# Mutations in a minibinder against an Oscillibacter MgtE domain protein

The target was the magnesium transporter MgtE intracellular domain-containing protein from Oscillibacter.

Target sequence, possibly a single domain: MDDKTRQTINQLNQDPATVQRLLTSQDGRRLVEMMTQANGGAAMQQAAMSAMRGDSARITQMINQLMQSPEGAALVERINQATQK

Starting binder sequence: MSEELRELLLSFVRKAKRIARSMPNVVIAKLAMRIIAYNFIRNKMREAGIEPSEEEIEELLEEFFKEV

The two are predicted to dock like this:
Amino acid sequence: MDDKTRQTINQLNQDPATVQRLLTSQDGRRLVEMMTQANGGAAMQQAAMSAMRGDSARITQMINQLMQSPEGAALVERINQATQK
Amino acid sequence: MSEELRELLLSFVRKAKRIARSMPNVVIAKLAMRIIAYNFIRNKMREAGIEPSEEEIEELLEEFFKEV
């Protein structure tokens, strides 16, 4: 069975499974820790409420803040490389 | 868990998926939105008087993300 064909057909399903696997990894757990400890979770609650309104601005700000730290930027780059082909 | 709570959580996850798919860095956006969704689900369950385990939240997230 052709993995590339299966991957194309199940791209949406594969994306959620890939995200879940990354979140259980060491990098994913560190990302969770950095996000949940920033501002005691208030930033995440505001991002969630904005998402309920269809607004991505708070989430974008959170990602940008994360990438401002050397650790966060390296974490994002490793995650991107792991999923980009 | 009540049906009203379940529908609230599902509605949130649907919107989060749409936002993440529209962002230029889709993988990081999906990860961030999943983390936000995890925290949102946990907080809403606690507000309803339910103390969820991490496994319960992860199962809900996996179920909701399958609906794409």

All structures and binding outcomes described here were computed, and none was measured in an assay.

## Step 1: isoleucine 28 to leucine, alanine 32 to valine, methionine 33 to glutamine, phenylalanine 40 to tyrosine

With these four mutations, the design ranked far below the starting sequence, which remained the baseline. Binder Ile28 had rested against target Ile63, Val76 and Ile79, while Ala32, Met33 and Phe40 met target residues including Met35, Ile59 and Ala48. The variant could not be placed reliably. Reshaping this hydrophobic face or making it more polar may have spoiled the fit.

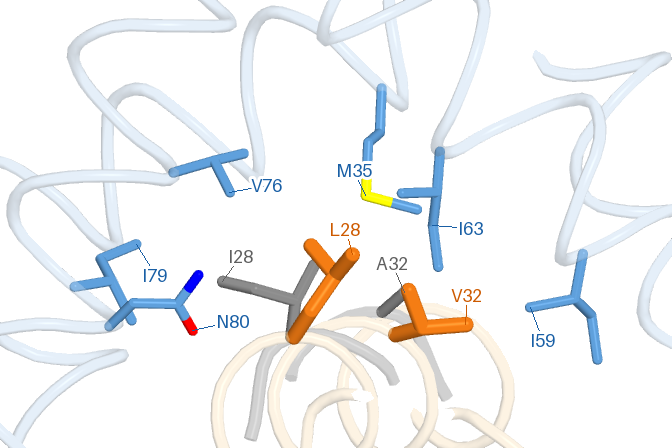
Binder isoleucine 28 to leucine and alanine 32 to valine, overlaid on the baseline pose, with old side chains gray, new ones orange and target residues, including Met35 and Ile63, blue. Each close-up shows one of several predicted models, with close polar atoms joined by dashes; the text goes by what most predictions agree on, which may be fewer bonds.

## Step 2: leucine 8 to phenylalanine, isoleucine 36 to tyrosine, glutamate 62 to leucine, phenylalanine 65 to tyrosine

This variant was inferior by the score and was dropped. Binder Ile36 had contacted target Met35 and Ala48, and Phe65 had met target Pro16; the other two positions made little or no contact. The new arrangement was uncertain, but a tyrosine ring may have been too bulky for position 36.

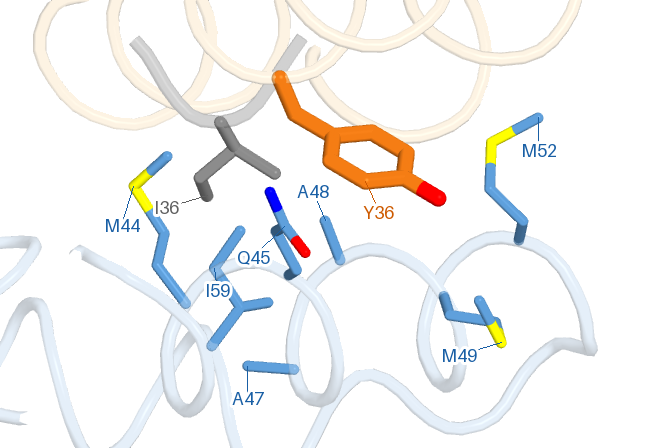
Binder isoleucine 36 to tyrosine, near target Met44, Ala48 and Ile59.

## Step 3: leucine 8 to methionine, isoleucine 28 to aspartate

Computed binding went down sharply, and the baseline stood. Binder Leu8 had only grazed target Met52, whereas Ile28 lay among the target's Ile63, Val76 and Ile79. No dependable complex emerged. Aspartate was the likelier cause, since burying a carboxylate among hydrocarbons strips away its water without supplying a polar partner.

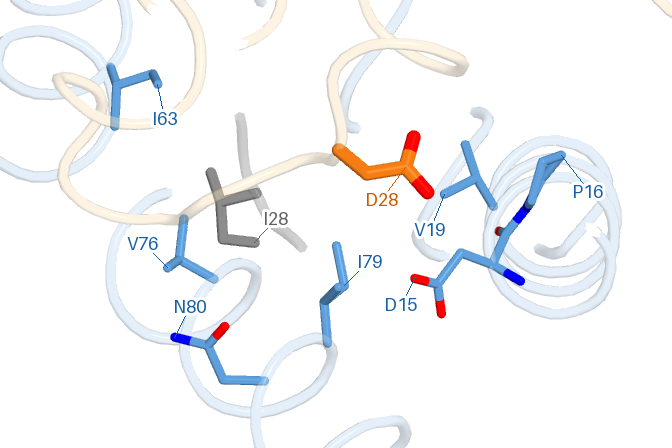
Binder isoleucine 28 to aspartate, overlaid on the baseline pose beside target Ile63, Val76 and Ile79.

## Step 4: alanine 32 to glycine, isoleucine 35 to valine

The pair ranked lower and was not kept. On the binder's second helix, Ala32 had touched target Met35 and Ile63, and Ile35 had reached target Leu23, Leu31, Val32 and Met35. Each mutation removed a carbon, perhaps loosening the packing, and glycine may also have weakened the helix. The new contacts were unresolved.

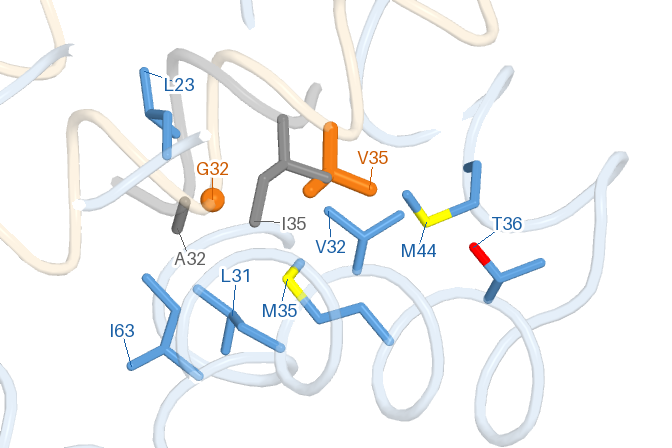
Binder isoleucine 35 to valine and alanine 32 to glycine, near target Leu23, Met35 and Ile63.

## Step 5: glutamate 58 to arginine, phenylalanine 65 to tyrosine

The design ranked higher, and both third-helix mutations entered the baseline. Binder Glu58 had scarcely reached target Gln20, but the longer Arg58 lay against it. Binder Tyr65 did not maintain the contact that phenylalanine had made with target Pro16.

Elsewhere, binder Phe12, Val26 and Val27 gained contacts with target Ala51, Ile9 and Leu12, respectively. The benefit may have come from arginine's reach or from a shift in how the binder sat, and neither mutation could be credited alone.

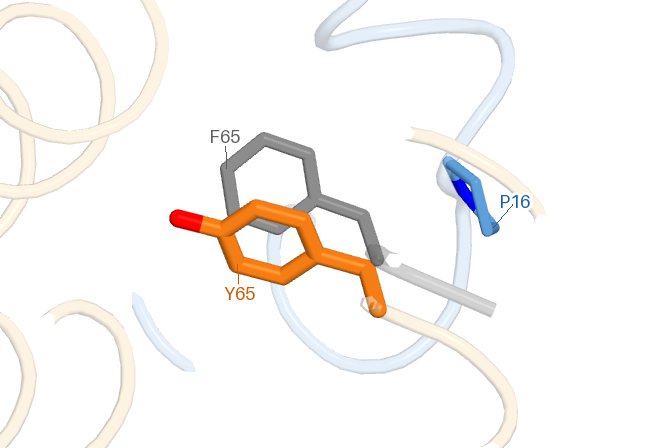
Binder phenylalanine 65 to tyrosine, with target Pro16.

## Step 6: arginine 34 to lysine, phenylalanine 40 to tryptophan

These mutations were far inferior to the new baseline by the score and were discarded. Binder Arg34 had lain along target Val19 and Leu23, and Phe40 against target Met52. Lysine kept the charge but lacked the broad guanidinium group, while tryptophan needed more room. Either could have mattered, as the variant had no well-defined placement.

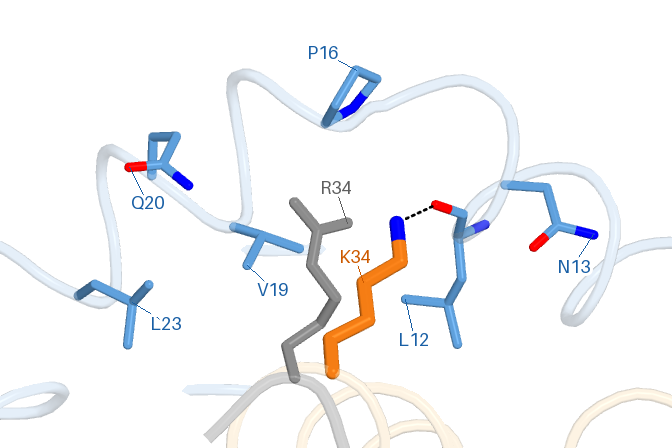
Binder arginine 34 to lysine, near target Val19, Gln20 and Leu23.

## Step 7: isoleucine 28 to valine, isoleucine 36 to glutamine

The variant ranked far lower, leaving the baseline unchanged. Binder Ile36 had been surrounded by target Met35, Met44, Ala48 and Ile59, nonpolar side chains with little to offer an amide. Valine at position 28 may also have fallen short of target Ile63, Val76 and Ile79. No trustworthy model was available to confirm either inference.

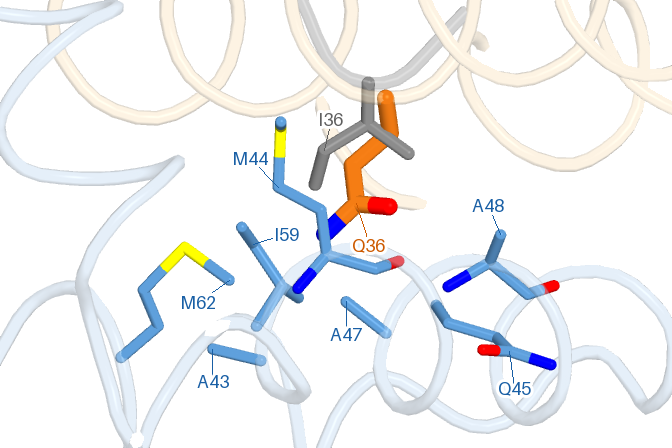
Binder isoleucine 36 to glutamine, overlaid on the baseline pose beside target Met44, Ala48 and Ile59.

## Step 8: arginine 34 to tyrosine, glutamate 62 to tryptophan

Computed binding fell steeply, and neither mutation was retained. Binder Tyr34 still met target Val19 and Leu23, and Trp62 settled against target Pro16, which glutamate had only brushed. Binder Ala32 gained target Ile63, while Phe12 lost target Ala51 and Ile36 lost target Met44. These modest exchanges did not explain so large a fall.

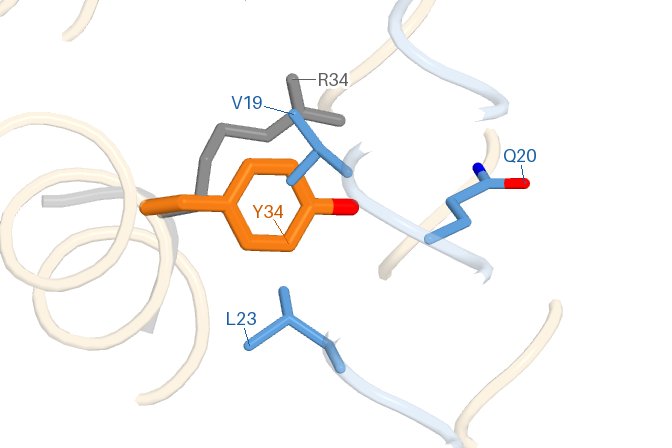
Binder arginine 34 to tyrosine, with target Val19, Gln20 and Leu23.

## Step 9: phenylalanine 12 to valine, isoleucine 36 to leucine

This combination ranked far below the baseline and was set aside. Binder Phe12, on the first helix, had covered target Ala48, Ala51 and Met52, a span probably too wide for valine. Leucine preserved the size of residue 36 but moved its branch point, possibly fitting less well between target Met35 and Ala48. The bound geometry remained uncertain.

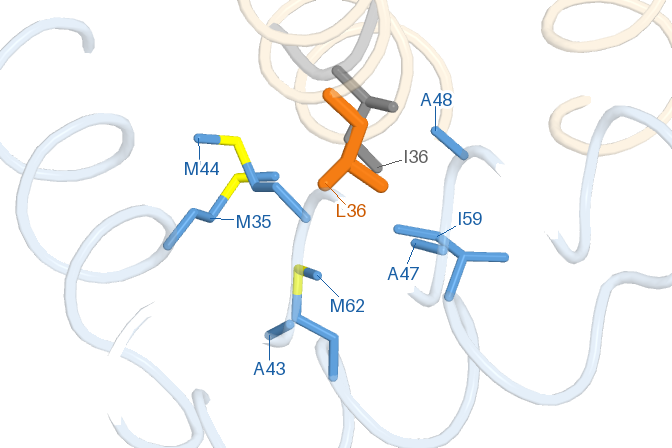
Binder isoleucine 36 to leucine, overlaid on the baseline pose beside target Met35, Met44 and Ala48.

## Step 10: isoleucine 19 to phenylalanine, arginine 21 to proline, methionine 23 to leucine, valine 27 to alanine

By the score, the result was far inferior, and the baseline held. Binder Ile19 had fitted against target Ala51, Gly54 and Ser56, Met23 against target Ile59 and Thr60, and Val27 against target Thr8 and Leu12. Binder Arg21 hardly touched the target, but proline could have distorted the first helix. Without a reliable structure, altered packing and altered folding could not be distinguished.

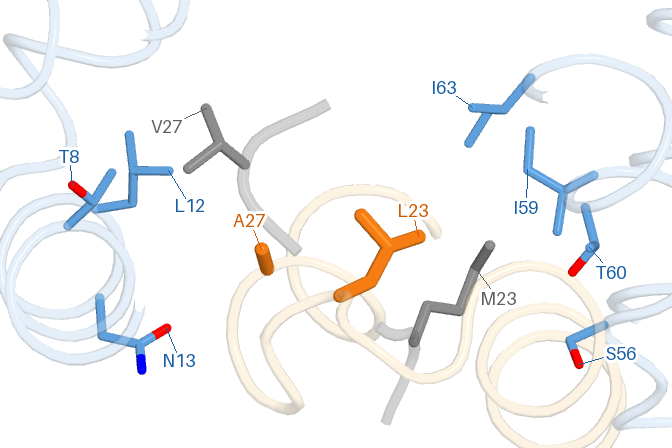
Binder methionine 23 to leucine and valine 27 to alanine, overlaid on the baseline pose beside target Leu12, Ile59 and Thr60.

## Step 11: methionine 23 to phenylalanine, arginine 34 to lysine

Computed binding went far down, so the pair was rejected. The binder's flexible loop residue Met23 may have conformed to target Ile59 and Thr60 better than a rigid ring could. However, binder Lys34 had also featured in the loss at step 6, and the poorly defined complex left both mutations suspect.

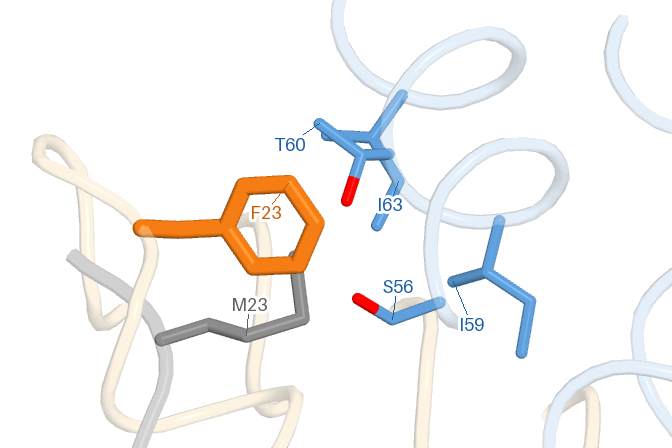
Binder methionine 23 to phenylalanine, near target Ile59 and Thr60.

## Step 12: isoleucine 28 to methionine, arginine 58 to methionine

The design ranked much lower and was not carried forward. It replaced both the arginine that met target Gln20 and the isoleucine facing target Ile63, Val76 and Ile79, and its own contacts could not be established. Leucine, valine and methionine at position 28 had now all accompanied large losses, suggesting that shape mattered there as well as hydrophobicity.

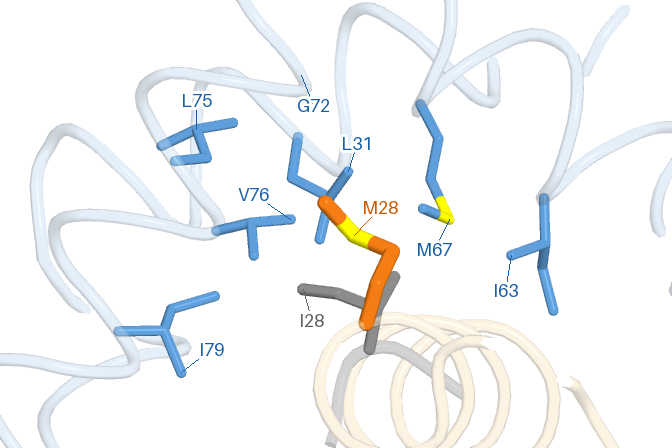
Binder isoleucine 28 to methionine, near target Ile63, Val76 and Ile79.

## Step 13: phenylalanine 12 to tyrosine, lysine 15 to arginine, alanine 29 to glutamate, glutamate 62 to methionine

This set proved far inferior by the score and was abandoned. Binder Phe12 and Lys15 had shared target Met52, while Ala29 and Glu62 made only glancing contacts. An added hydroxyl near target Met52, or a new charge near target Ile63, may have been poorly accommodated, although the model was too uncertain to show this.

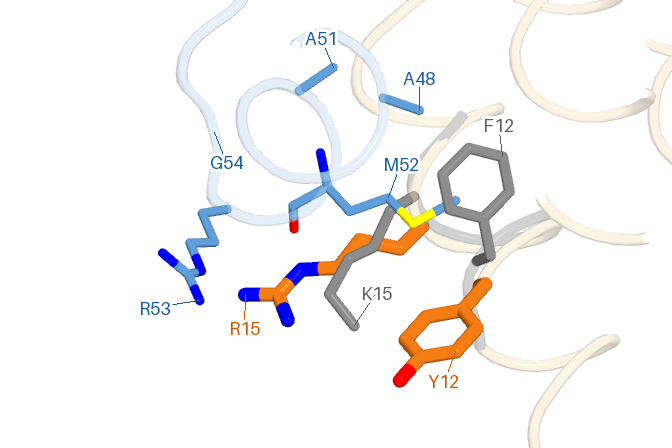
Binder phenylalanine 12 to tyrosine and lysine 15 to arginine, near target Ala48 and Met52.

## Step 14: serine 11 to glutamate, alanine 32 to valine, methionine 33 to leucine, isoleucine 36 to valine

Computed binding went up, and all four mutations joined the baseline. Binder Glu11 reached target Met52, whereas serine had lacked a steady partner. Binder Val32 kept target Met35 and added Ile63, and binder Leu33 preserved the contact with target Ile59. The smaller Val36 stayed on target Ala48 but exchanged target Met35, Met44 and Ile59 for Ala47 and Met62.

Binder Arg34 also formed hydrogen bonds to target Gln20 and the backbone of Pro16, and binder Leu31 met the target's own Leu31. Binder Lys30 and Asn39 lost target Leu12 and Met44, respectively. Enlarging position 32 while trimming position 36, one turn away, may have seated the helix better. Binder Val32 had also appeared in step 1, so it did not guarantee a gain.

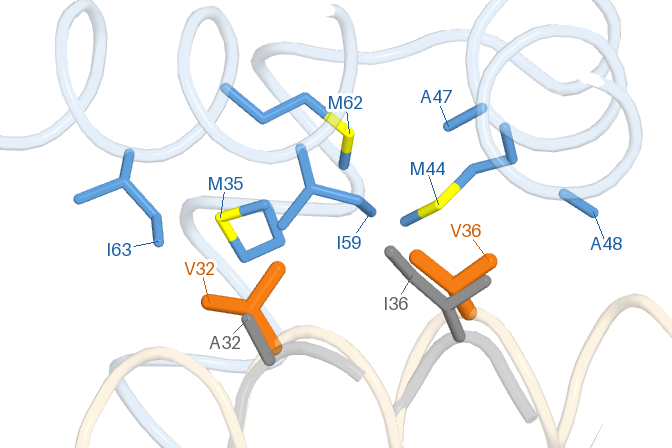
Binder isoleucine 36 to valine and alanine 32 to valine, near target Met35, Ala47, Met62 and Ile63.

## Step 15: lysine 30 to arginine, leucine 31 to lysine, asparagine 43 to aspartate, glutamate 62 to phenylalanine

The variant ranked far beneath the updated baseline and was dropped. Binder Leu31 had nestled among target Leu22, Leu23, Leu31 and Ile79. Binder Lys30 had met target Asn13, and Asn43 and Glu62 were peripheral. Placing lysine's charge in the hydrophobic cluster was the most plausible cause, though no convincing binding mode was obtained.

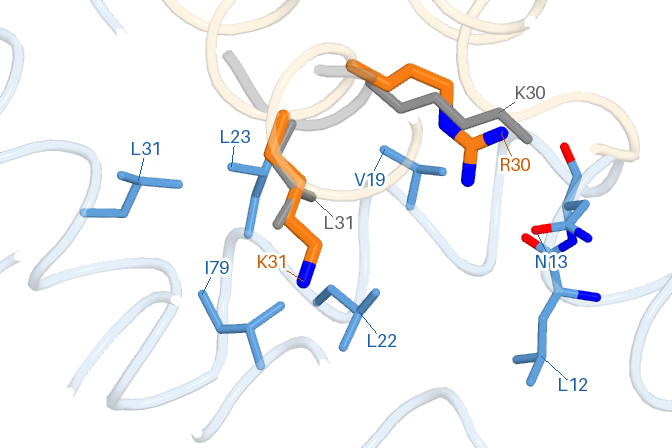
Binder leucine 31 to lysine and lysine 30 to arginine, overlaid on the baseline pose beside target Asn13, Leu23 and Ile79.

## Step 16: asparagine 25 to tyrosine, alanine 37 to glycine

This design was superior by the score and became the baseline. In the binder's loop, Asn25 had only skimmed target Val76 and Asn80, whereas Tyr25 rested against Asn80. Position 37 had no steady target contact before or after.

Binder Lys30, Val32 and Asn39 picked up target Val19, Ile59 and Met44, respectively, while binder Phe12 lost target Ala51. The broad ring plausibly extended the edge of the interface, but an indirect contribution from glycine could not be excluded.

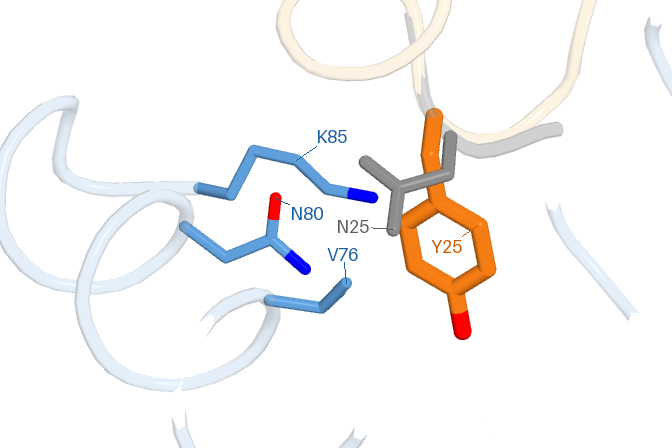
Binder asparagine 25 to tyrosine, with target Val76, Asn80 and Lys85.

## Step 17: isoleucine 19 to valine, proline 24 to alanine

Computed binding dropped greatly, and the baseline was retained. Shortening binder Ile19 may have loosened its fit against target Ala51, Gly54 and Ser56. Binder Pro24 had made only marginal contact with target Lys85, but its rigidity may have shaped the loop. The variant's position on the target was unresolved.

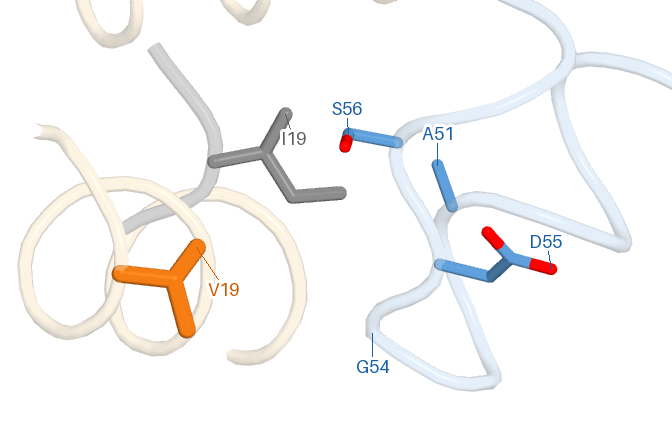
Binder isoleucine 19 to valine, overlaid on the baseline pose beside target Ala51, Gly54 and Ser56.

## Step 18: arginine 21 to proline, arginine 34 to tyrosine

The pair ranked far lower and was not adopted. Binder Arg21 had no steady target partner, so any harm from proline probably arose within the helix. Binder Arg34 had lain across target Val19 and Leu23, and its replacement again accompanied a large loss. No new contacts could be assigned with confidence.

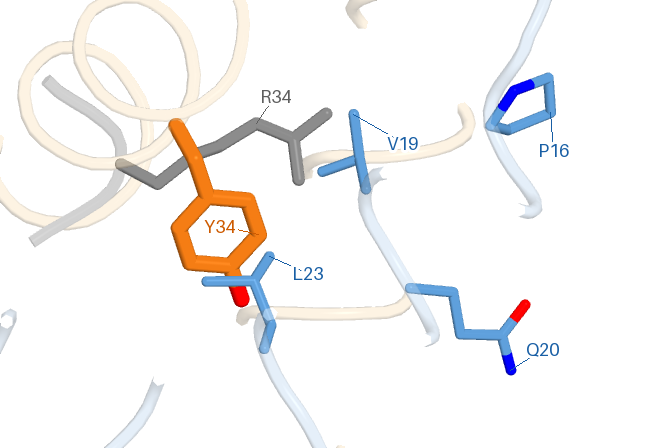
Binder arginine 34 to tyrosine, near target Pro16, Val19 and Leu23.

## The resulting design and the target's preferences

The best design came from step 16. It ranked far above the start and had a confidently predicted interface. It carried Arg58 and Tyr65 from step 5, Glu11, Val32, Leu33 and Val36 from step 14, and Tyr25 and Gly37 from step 16.

Final binder sequence: MSEELRELLLEFVRKAKRIARSMPYVVIAKLVLRIVGYNFIRNKMREAGIEPSEEEIRELLEEFYKEV

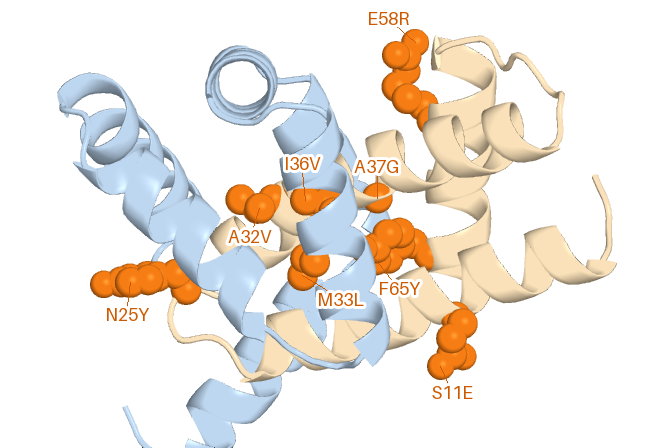
The final complex, with the target pale blue, the binder pale orange and side chains differing from the start as orange spheres.

Because no mutation was tested alone, each positional preference was an inference. The predictions favored an aliphatic face on the binder's second helix: Ile28 against target Ile63, Val76 and Ile79; Leu31 and Ile35 around target Leu31; Val32 and Leu33 against target Ile59; and a compact, beta-branched Val36 against target Ala47, Ala48 and Met62.

Around this core, they favored the binder's aromatic Phe12 on target Ala48 and Met52, Ile19 beside target Gly54, flexible Met23 on target Ile59 and Thr60, and Tyr25 on target Asn80. Arginine was preferred to lysine or tyrosine at binder position 34, although its hydrogen bonds from step 14 did not persist. The predictions disfavored charge at binder positions 28 and 31, reshaping Ile28, bulky or polar residues at 36, smaller side chains at 12, 19 and 35, and proline at position 21 in the first helix.